The starting design is an 86-residue helical minibinder set against GlcG, a protein from Desulfovibrionaceae.

Target sequence: MHQTLPASNLLDLMGKVENEAGQGPPVCVAVVNASGKLAAFWGMDGTPDRVVTIAQNKAYTAMRMGTSTKAFRERLQREQLAASDFCDTSLTPLEGGIPLMGVNGRCIGGLGVSGRKTSDDHDLAVRLTDILQRALAD

Starting binder: SDEEEGERLLREILEKTKGKSFEEKVKIAREFVSRLSEREIENLIRVLIRELRKVGSKGILDADEMRIGYVILALLYAKLSKIRRR

The binder's fourth helix lies across a target strand (I98 to M101), the loop that follows it, and the target helix running from H122 to A137. Its third helix meets that same helix, while its second touches the loop. Every structure and binding effect here comes from computation, and none has been measured. Each mutant is compared with the parent, the best design so far.

Would you expect Y77M to loosen the hold? The binder's Y77 hydrogen-bonds to the target's D130 and rests against Q133 and R134. Yes, the predicted hold loosens. The mutant has no reliable pose, so its contacts are unknown, but a flexible methionine may brace this helix less well than a ring.

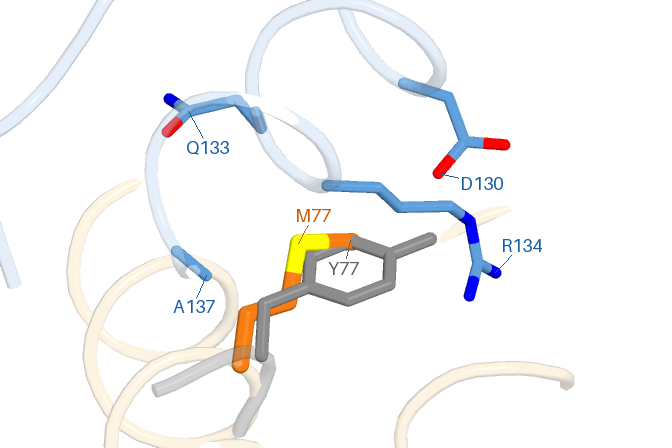
Y77M beside the target's D130, Q133 and R134, with the old side chain gray, the new one orange and target residues blue. Here and below, any dashes link polar atoms that lie close in one sampled model; some don't hold up in repeat predictions, and the text doesn't count them.

What's the predicted effect of A74Y, where the binder's alanine only grazes the target's M101 to V103 and Q133? Negative. Tyrosine touches all of these and hydrogen-bonds to M101's backbone, but the binder's V71, L75 and Y77 each lose a contact. The ring probably crowds out its neighbors.

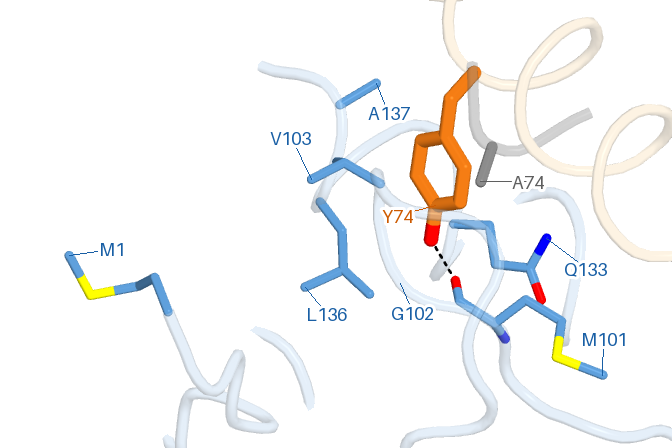
A74Y among the target's M101, V103, Q133 and L136.

Will the target be bound less tightly after I49Y, which replaces an isoleucine resting on the target's D130? Yes, less tightly, by prediction. Tyrosine also reaches the target's V126 and R127, while the binder's V55 leaves the target's A71. Extra bulk may shift how the helices sit.

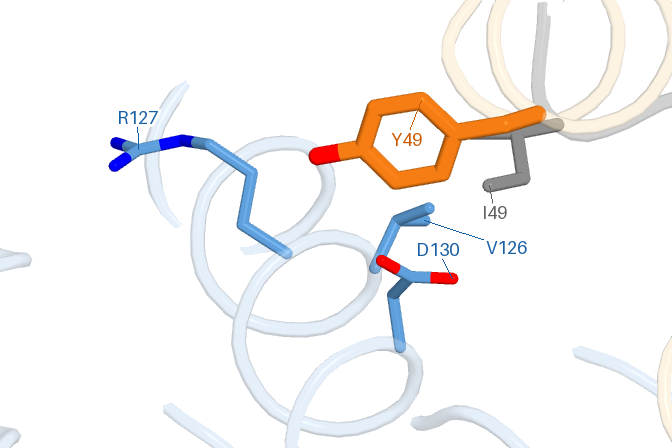
I49Y with the target's V126, R127 and D130.

Any binding penalty from R53N together with L75V? The binder's R53 forms a salt bridge with the target's D123, lies against V126 and makes backbone hydrogen bonds to K70 and H122; its L75 touches the target's V103. Yes, a penalty is predicted, and the pose becomes uncertain. Losing the charge pair is a plausible cause, but both side chains get shorter, and either could be responsible.

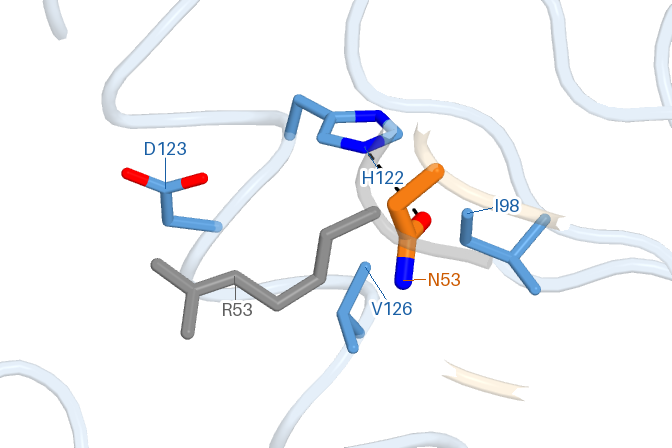
R53N near the target's H122, D123 and V126.

Would you expect Y77K to weaken the grip, with lysine replacing the ring that meets the target's D130, Q133 and R134? Yes, the predicted grip is far weaker, with no trustworthy pose. Lysine could in principle pair with D130, but it is flexible like methionine and may also be repelled by R134.

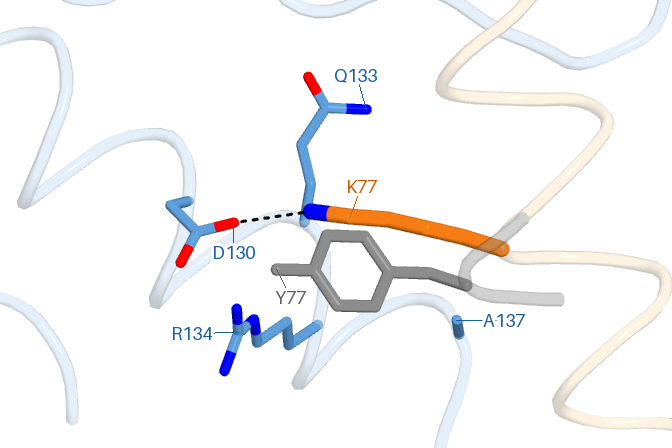
Y77K with the target's D130, Q133 and R134.

What do I49L and Y77L together do to binding, given that both old residues touch the target's D130 and the tyrosine also meets Q133 and R134? The predicted effect is neutral, so the parent stays. The binder's L49 still touches D130, and its L77 keeps Q133 and R134 without the hydrogen bond. That bond appears dispensable in this pairing, perhaps because a compact, branched side chain packs well enough.

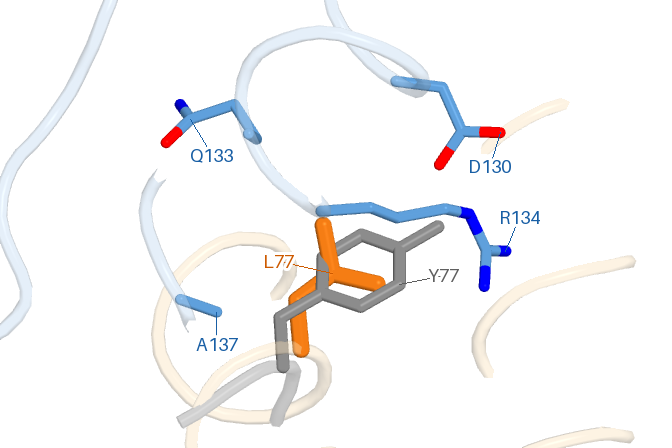
Y77L beside the target's D130, Q133 and R134.

Is the target held less tightly after L75Q, where the binder's leucine lies against the target's V103? No, it is predicted to be held far more tightly, and this mutant becomes the parent. Glutamine keeps that contact and adds a hydrogen bond to V103's backbone, while the binder's V26 picks up the target's N104. A longer side chain, unbranched until its tip, may fit this loop better, though the contacts alone don't establish why the gain is so large.

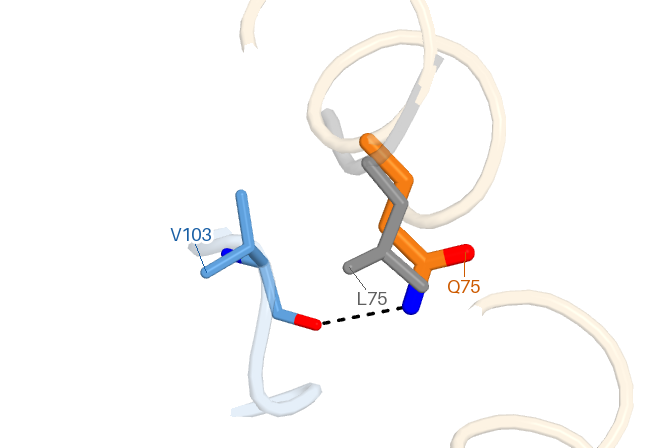
L75Q next to the target's V103.

Is there a cost to R85H, at a binder arginine that only brushes the target's D138? None is predicted, and no bonus either, so the swap is dropped. Histidine is just as distant, which suggests this position contributes little in this parent.

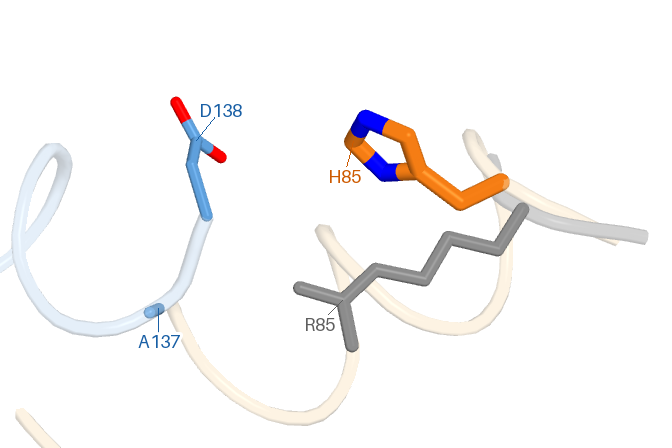
R85H near the target's A137 and D138.

Would you expect F22Y to loosen the hold, where the binder's phenylalanine sits on the target's G105? No, the predicted hold is about the same, and F22 stays. Tyrosine keeps the contact and hydrogen-bonds to G105's backbone. That bond may only replace one the backbone could make with water.

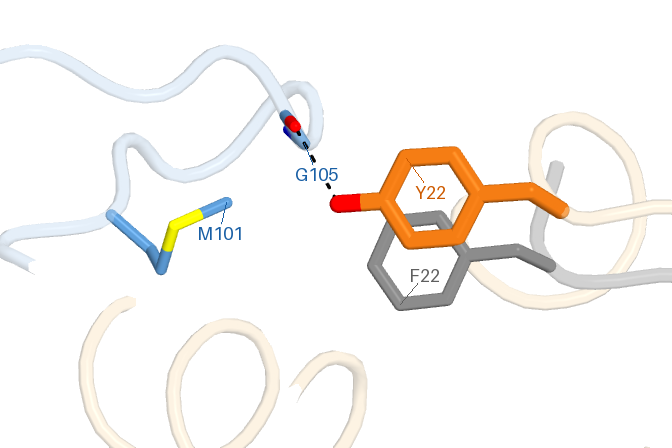
F22Y with the target's M101 and G105.

What's the effect of L73I, which changes a binder leucine touching the target's Q133? Neutral, as modelled, so the parent stands. Isoleucine makes no lasting contact with the target, and a few contacts elsewhere come and go. The leucine's touch seems to matter little.

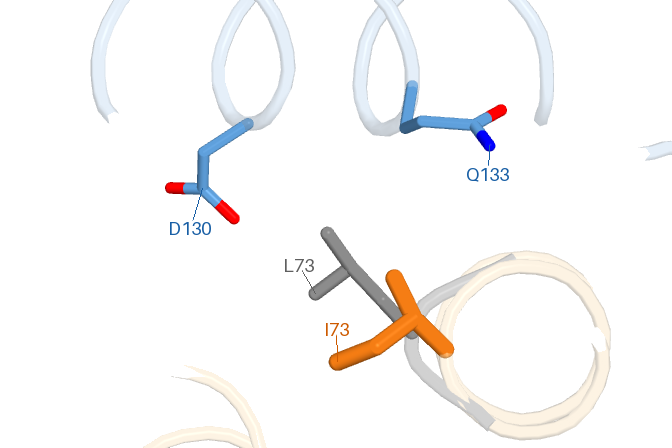
L73I near the target's D130 and Q133.

Will binding be less tight after A63S plus Y77H? The binder's A63 hardly reaches the target's E74, while its Y77 bonds to D130 and leans on Q133 and R134. No, predicted binding is tighter, and both swaps enter the parent. Serine still only grazes E74, and histidine keeps the D130 hydrogen bond and the packing on Q133 and R134. A smaller polar ring may sit more comfortably here, but neither swap is tested alone, so the credit stays with the pair.

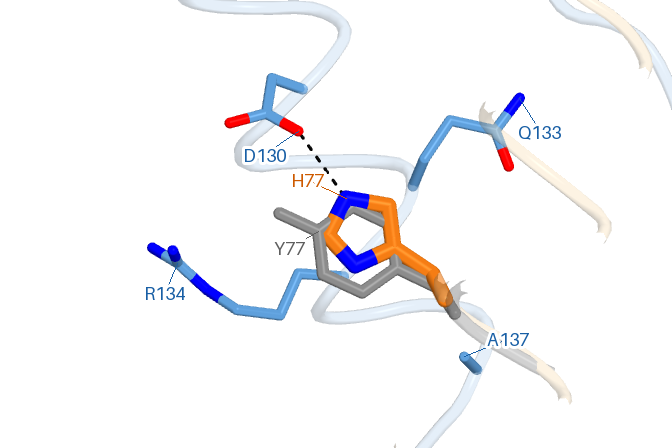
Y77H with the target's D130, Q133 and R134.

Any penalty from combining I49F and R53Y? In this parent, the binder's I49 touches the target's V126 and D130, and its R53 pairs with D123, rests on V126 and sits near the like-charged R127. Yes, a large one is predicted. F49 keeps its predecessor's contacts and Y53 reaches the target's I98, but the salt bridge is gone and the binder's Y70 loses I98. Crowding and the lost charge pair are both plausible causes, and this mutant can't separate them.

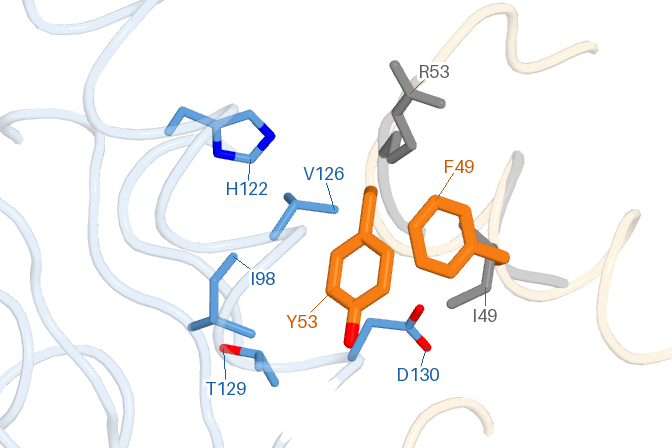
R53Y and I49F near the target's I98, H122, V126 and D130, with the old binder laid onto the new pose.

Would you expect M66D to slacken the hold, where the binder's methionine scarcely meets the target's T67? No, the predicted hold tightens, giving a new parent. Aspartate hydrogen-bonds to both the side chain and backbone of the target's S68 and touches A71. A short carboxylate is a good acceptor for such groups, which likely outweighs the bond lost between the binder's R30 and the target's V103.

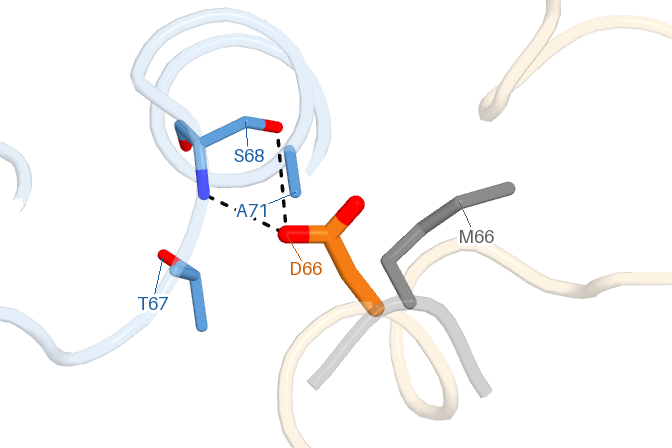
M66D beside the target's T67, S68 and A71.

What does F22I do to predicted binding, as it removes the binder's ring from the target's G105? Nothing much, and the swap isn't kept. Isoleucine has no persistent target contact. With tyrosine also neutral here, the position appears to carry little weight.

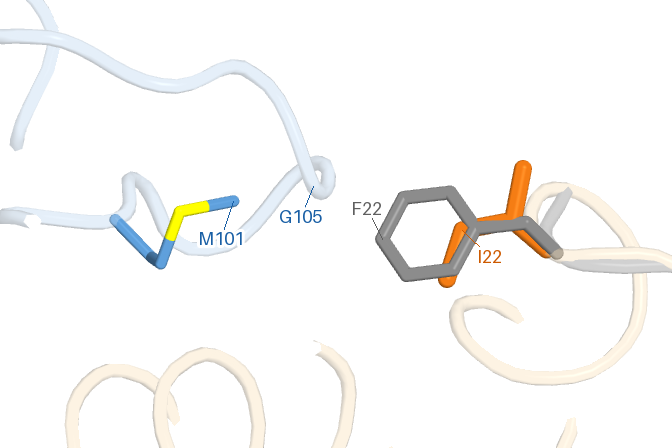
F22I with the target's M101 and G105.

Will the target be held less tightly after Q75M, which replaces the glutamine that touches and hydrogen-bonds to the target's V103? No, about equally tightly in the model, and Q75 stays. Methionine keeps the packing without the bond. This suggests that glutamine's advantage over leucine owes more to its long, slender shape than to hydrogen bonding.

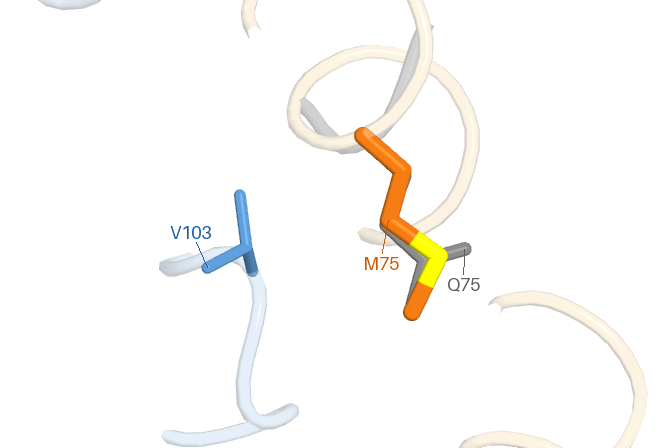
Q75M next to the target's V103.

Is there a penalty for R84Y, where the binder's arginine sits close to the target's like-charged R134? None is predicted, nor any bonus, so R84 remains. Tyrosine removes the charge but finds no stable contact. The repulsion is probably weak, perhaps because water screens it.

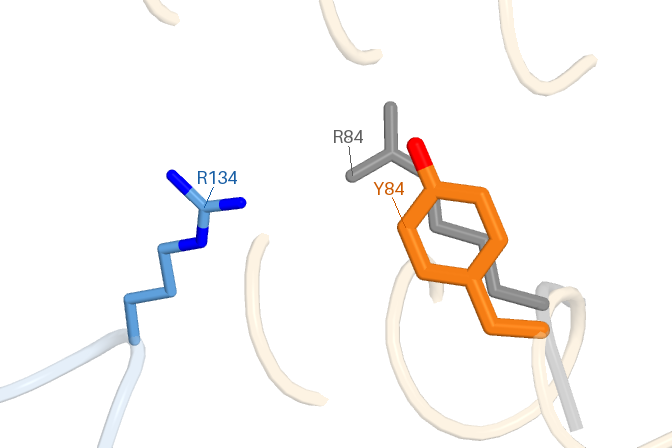
R84Y near the target's R134.

The best design overall carries A63S, M66D, L75Q and Y77H. It has a confidently modelled interface and is predicted to bind far better than the start.

Final binder: SDEEEGERLLREILEKTKGKSFEEKVKIAREFVSRLSEREIENLIRVLIRELRKVGSKGILDSDEDRIGYVILAQLHAKLSKIRRR

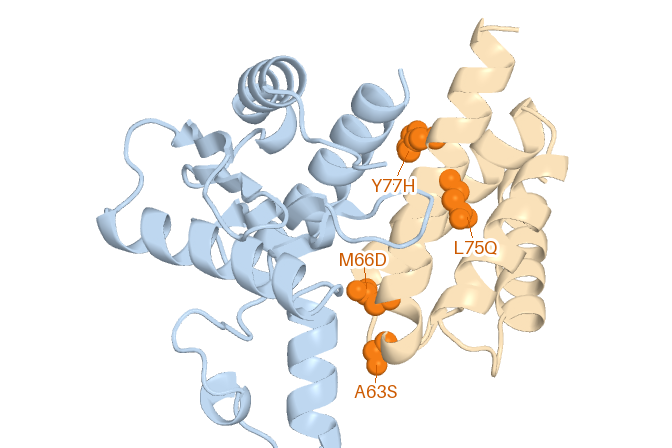
The final complex, with the target pale blue, the binder pale orange and side chains that differ from the start as orange spheres.

So what does this target want? The predictions favor a long, slender side chain at binder position 75, glutamine or methionine, against the target's V103, and an aspartate at 66 to accept hydrogen bonds from the target's S68. At 77 they favor a ring or a compact side chain against the target's Q133 and R134, with histidine, alongside the binder's S63, faring best. The binder's Y70 and V71 cover the target's hydrophobic strand in both the first and final designs, though neither is varied. Its R53, paired with the target's D123, looks worth keeping, although it is only ever replaced alongside another swap.

The predictions disfavor methionine and especially lysine at binder position 77, and bulky rings at 49 and 74, where the original isoleucine and alanine do better. The swaps tried at 22, 73, 84 and 85 make little difference. Here an extra contact or hydrogen bond is no guarantee of better predicted binding, and a side chain seems to help most when it fits without displacing its neighbors.